Designing a minibinder for a Ruminococcus NusG-like protein

How can a small protein grip a surface where exposed strand edges and greasy side chains lie among charges? That is the chemical problem posed by this site on a NusG-like N-terminal domain-containing protein from Ruminococcus, of which the sequence here may be one domain.

Target: MMYVIQTKAGCELSAGDLLKRKGFNIKVPEKLMYIRRGGMWKLEKHLIFTRYIFLDIDDVKPEAYYRIKNSDGVINFIGGGNPQLMHEHEIGYINWLWNNGKPIEPSRIRVTIDNDIMILSGILKKFATEINVRQRRAKIKIPICGVYKNVTLPIEII

Starting binder, 91 residues: NLLDESLPRVVIVYLIGGDVTVQVVRIINIHDPSDVRIFLVVRHGAEVLSRTELDPNNIDPEEALQILKDAAADYGVSEDDLREIVEEEFN

At the start, the binder's first strand makes backbone hydrogen bonds with target T129 and I131, while its other strands meet target D114 through M118. Each round makes replacements in the parent sequence, the best binder so far, and is judged against it. All structures and outcomes come from computation, without experimental testing.

1. Problem: Binder V10, in the first strand, rests against target E130. What does V to G at position 10 do? Solution: It is predicted to impair binding. The model finds no reliable placement for this variant. Glycine removes the side chain and loosens the backbone, and either effect could weaken a strand.

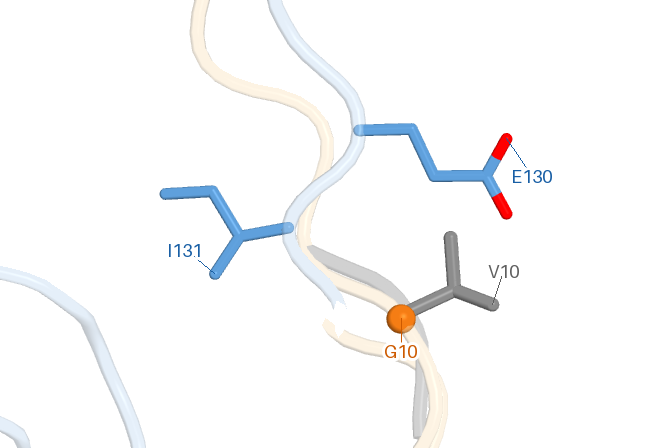
V to G at position 10 near target E130 and I131, with the old side chain gray, the new one orange and target residues blue. Here and below, any dashes link polar atoms that lie close in one sampled model; the text goes by what most predictions agree on, which may be fewer bonds.

2. Problem: What about V to I at position 10? Solution: This too is a poorer predicted binder, with uncertain docking. Isoleucine keeps valine's branching and adds just one carbon, so the fit beside target E130 may be sensitive to size.

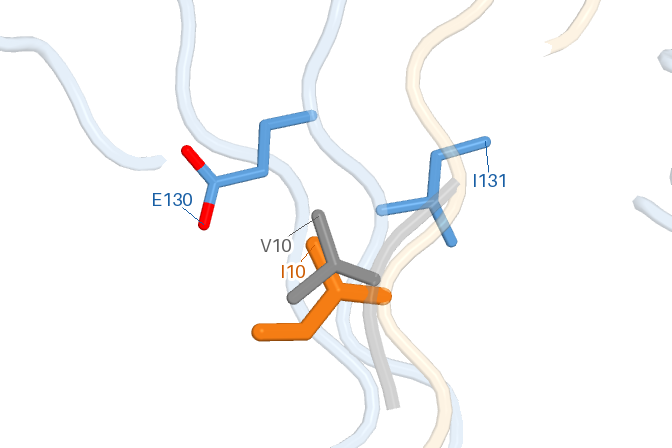
V to I at position 10, beside target E130 and I131.

3. Problem: How does the binder respond to R to K at position 9, I to V at position 30 and V to I at position 48? Solution: The set is predicted to be harmful. In the parent, R9 grazes target I131 through V133, loop residue I30 brushes target R134, and V48 makes no lasting contact. Such light contacts do not explain why the variant lacks a dependable placement.

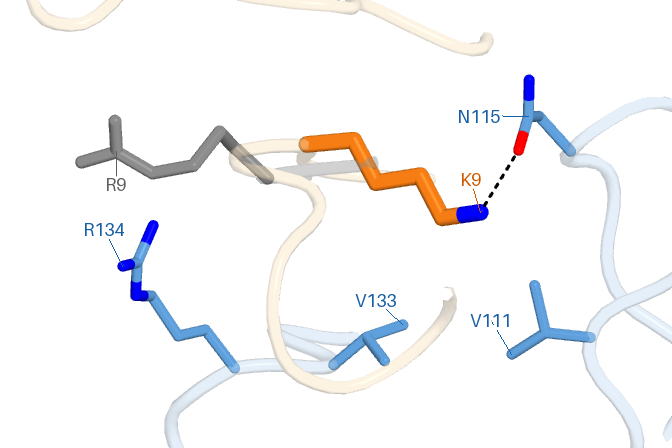
R to K at position 9, with target V111, N115, V133 and R134.

4. Problem: What follows from Y to L at position 14, Q to F at position 23 and I to Q at position 30? Solution: Predicted binding is greatly impaired, and no clear complex emerges. Y14 and I30 only skim the target, but Q23, in the second strand, hydrogen-bonds to the backbone of target I117. Phenylalanine's side chain cannot do that, a plausible but unisolated cause.

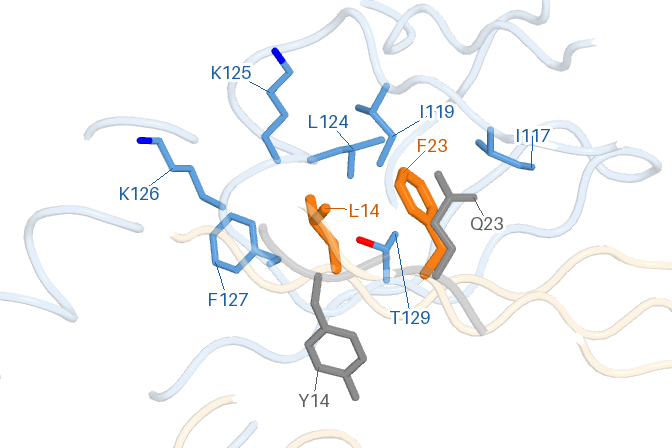
Y to L at position 14 and Q to F at position 23, with target residues including I117, I119 and F127.

5. Problem: Does I to L at position 27, in the second strand, matter? Solution: It is predicted to improve binding, and L27 enters the parent sequence. Both isomers lie against target N115, so the contacts leave the gain unexplained.

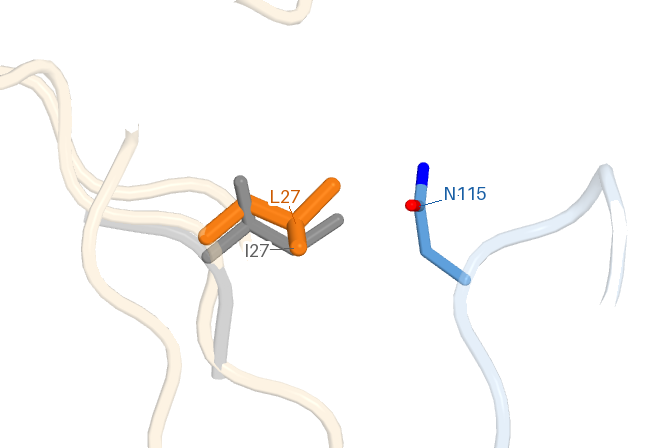
I to L at position 27, next to target N115.

6. Problem: Loop residue A46 just reaches target M118. What happens with A to E at position 46? Solution: The replacement is predicted to be harmful. Glutamate makes fuller contact with M118, and binder V13 gains contact with target T129. A charge beside greasy methionine may cost more than those contacts repay.

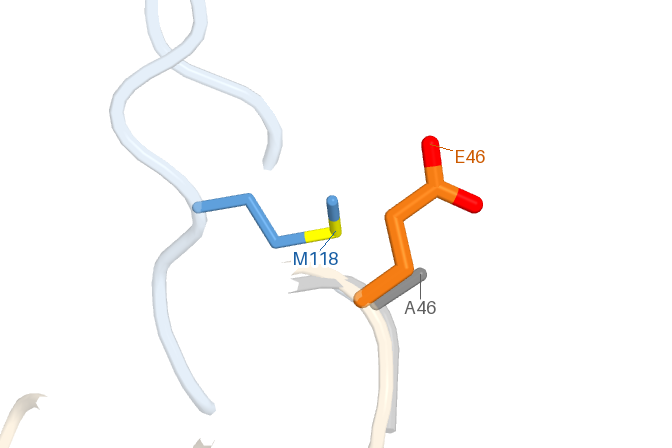
A to E at position 46, next to target M118.

7. Problem: What comes of I to S at position 12, Y to M at position 14 and R to N at position 51? Solution: The result is a far poorer predicted binder, which the model cannot place reliably. In the parent, I12 meets target E130, Y14 meets target A128, and R51 hydrogen-bonds to the backbone of target D114. All three change, so the blame cannot be divided.

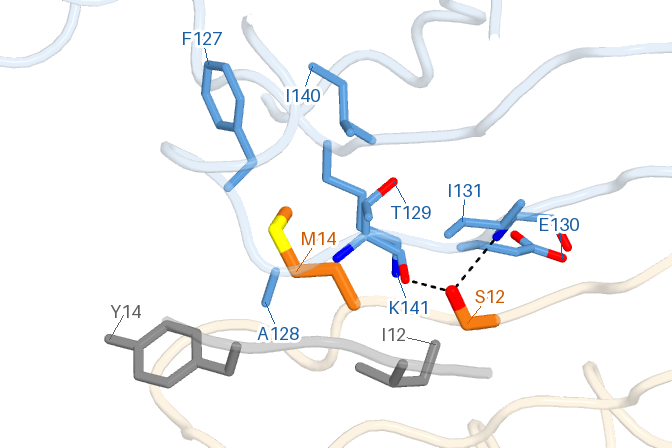
I to S at position 12 and Y to M at position 14, with target residues including A128, T129 and E130.

8. Problem: Consider R to K at position 9, R to E at position 43 and E to K at position 88. How do they fare? Solution: They are predicted to be very harmful, leaving the docking unresolved. The parent has salt bridges from strand residue R43 to target D116 and from helix residue E88 to target K141. Both reversals would bring like charges together, though neither is tested alone.

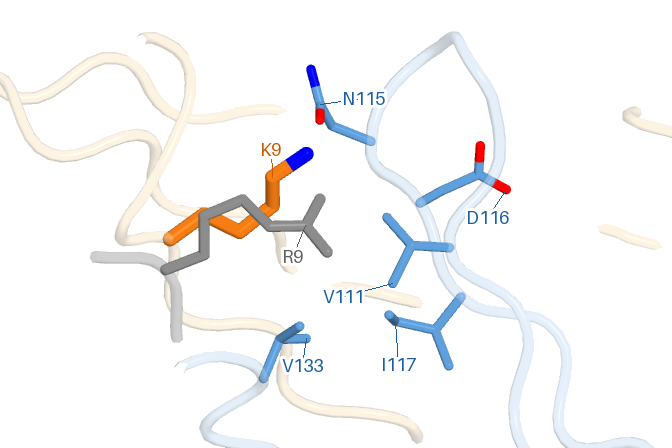
R to K at position 9, overlaid on the parent's pose, with target residues including N115 and V133.

9. Problem: What is the effect of R to Q at position 51, in the fourth strand? Solution: This alone is predicted to impair binding severely, and no trustworthy placement remains. Glutamine, like asparagine in round 7, is shorter and neutral. Arginine's reach to the backbone of target D114, and its charge near that acidic residue, probably both count.

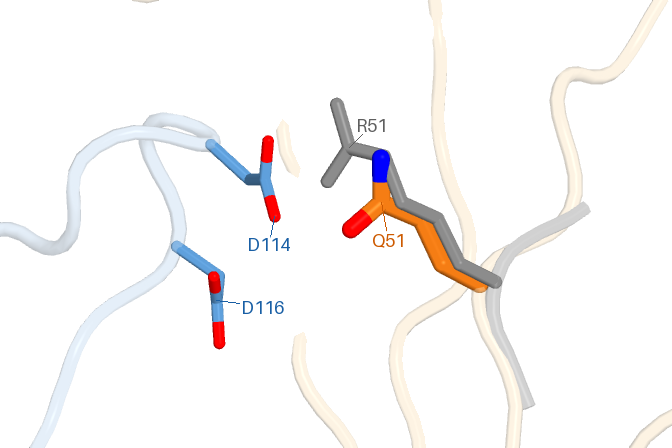
R to Q at position 51, overlaid on the parent's pose, with target D114 and D116.

10. Problem: How do R to K at position 9, I to L at position 12 and A to D at position 46 combine? Solution: They give a poorer predicted binder. K9 now touches target N115 and V133 and forms a backbone hydrogen bond with the latter, while L12 keeps the contact with target E130. D46 puts an acid against target M118, which may repeat the cost of round 6.

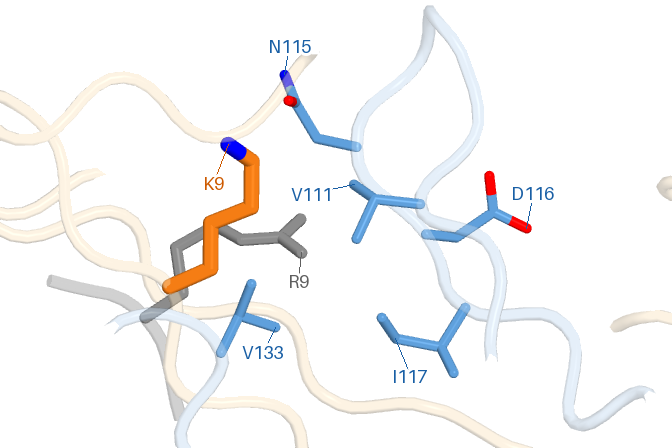
R to K at position 9, with target residues including N115, I117 and V133.

11. Problem: What about N to Q at position 1, P to D at position 8 and I to N at position 12? Solution: The trio is predicted to improve binding greatly, and all three join the parent sequence. Where P8 only grazed target R134, D8 forms a salt bridge. N12 offers target E130 a polar neighbor, and Q1 brushes target I113. Binder R9 gains a backbone hydrogen bond with target V133, and V13 meets target T129, though R43 loses some contact with target D116. The new charge pair is an appealing explanation, but the credit belongs to the group.

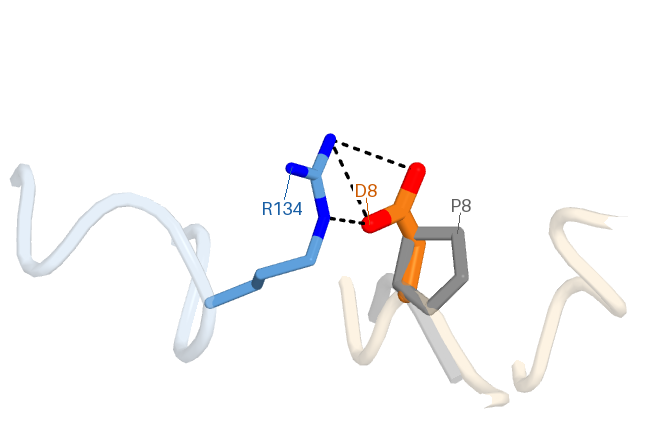
P to D at position 8, next to target R134.

12. Problem: How does V to Y at position 10 fare? Solution: It is predicted to be harmful. Tyrosine trades valine's contact with target E130 for contact and a hydrogen bond with target N132, while binder R43 regains its fuller contact with target D116. With glycine and isoleucine also losing, valine's compact shape seems to suit this spot.

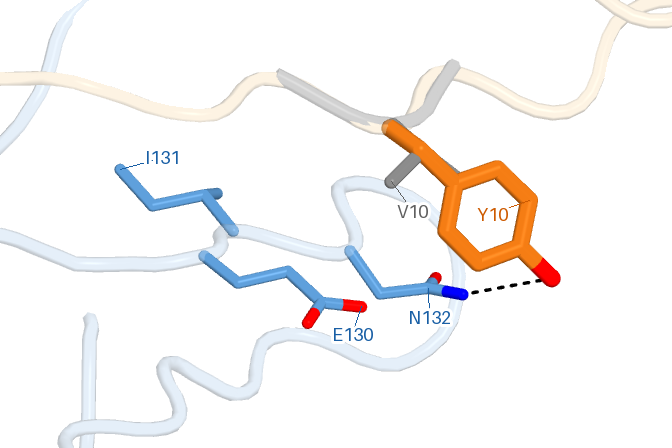
V to Y at position 10, with target E130, I131 and N132.

13. Problem: What does L to P at position 15, in the first strand, do? Solution: It is predicted to be helpful, and the parent sequence takes on P15. Leucine lies against target K126 and F127, proline against K125 and F127. Binder Y14 gains contact with target A128, while V13 loses its close contact with target T129. Proline's rigid ring may hold the strand in a shape suited to this turn of the target.

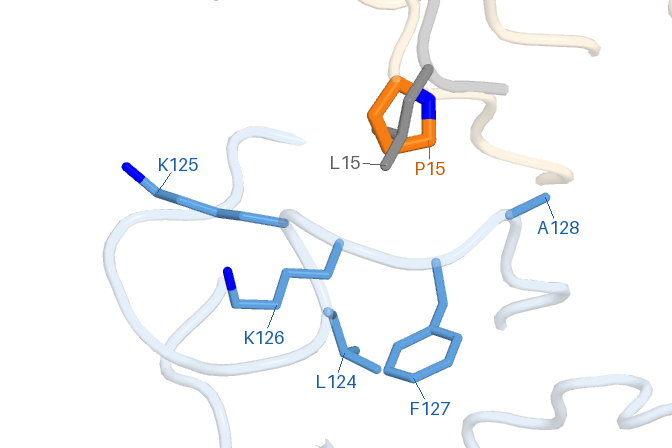
L to P at position 15, with target L124 through A128.

14. Problem: What happens with D to Y at position 8? Solution: Predicted binding is impaired. Tyrosine lies against target R134 but cannot keep the salt bridge, and a new backbone hydrogen bond linking binder E5 to R134 does not compensate. This suggests that the negative charge itself is useful.

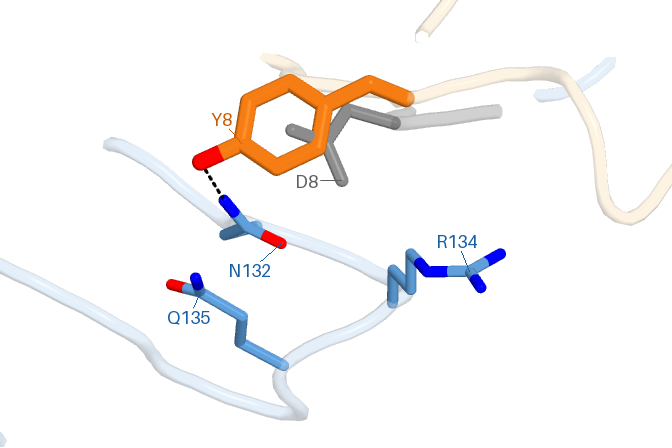
D to Y at position 8, with target N132, R134 and Q135.

15. Problem: What results from N to H at position 12, H to K at position 31 and A to E at position 46? Solution: Together they are predicted to be harmless but no real help, so the parent stays. H12 adds a hydrogen bond to target E130, position 31 still makes no lasting contact, and E46 again meets target M118. A gain at 12 may offset a cost at 46, but these effects are not separated.

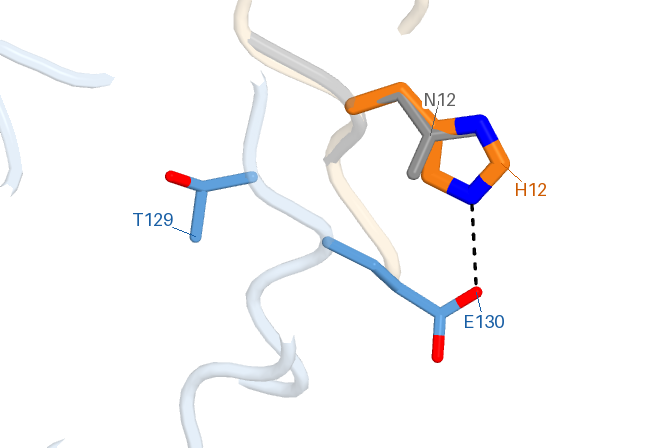
N to H at position 12, with target T129 and E130.

The best design carries Q1, D8, N12, P15 and L27. It is a far better predicted binder than the start, with a confidently modelled interface.

Final binder: QLLDESLDRVVNVYPIGGDVTVQVVRLINIHDPSDVRIFLVVRHGAEVLSRTELDPNNIDPEEALQILKDAAADYGVSEDDLREIVEEEFN

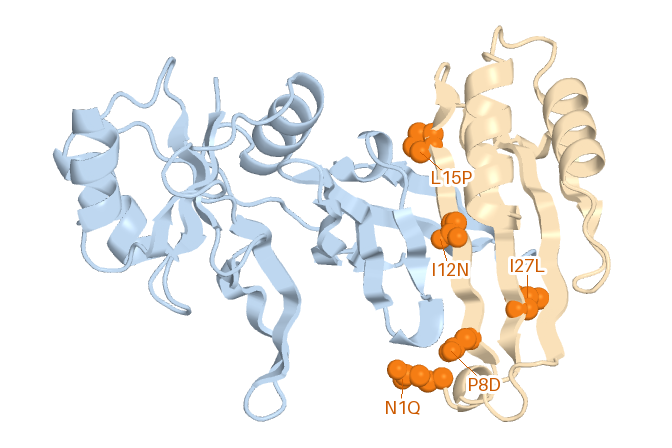
The final complex, with the target pale blue, the binder pale orange and side chains that differ from the start as orange spheres.

What does this target want? The predictions favor a binder strand whose positions 9, 11 and 13 make backbone hydrogen bonds with target V133, I131 and T129, while V11 and V13 cover target I117. They favor an acid at 8 facing target R134, valine at 10, proline at 15, leucine at 27 and a long, positive arginine at 51. Less directly, they support a polar residue at 12, a hydrogen-bond donor at 23, and the salt bridges from R43 to target D116 and E88 to target K141. They argue against resizing position 10, shortening and neutralizing 51, reversing paired charges or, more tentatively, placing an acid at 46. Extra contacts alone do not ensure a better predicted binder.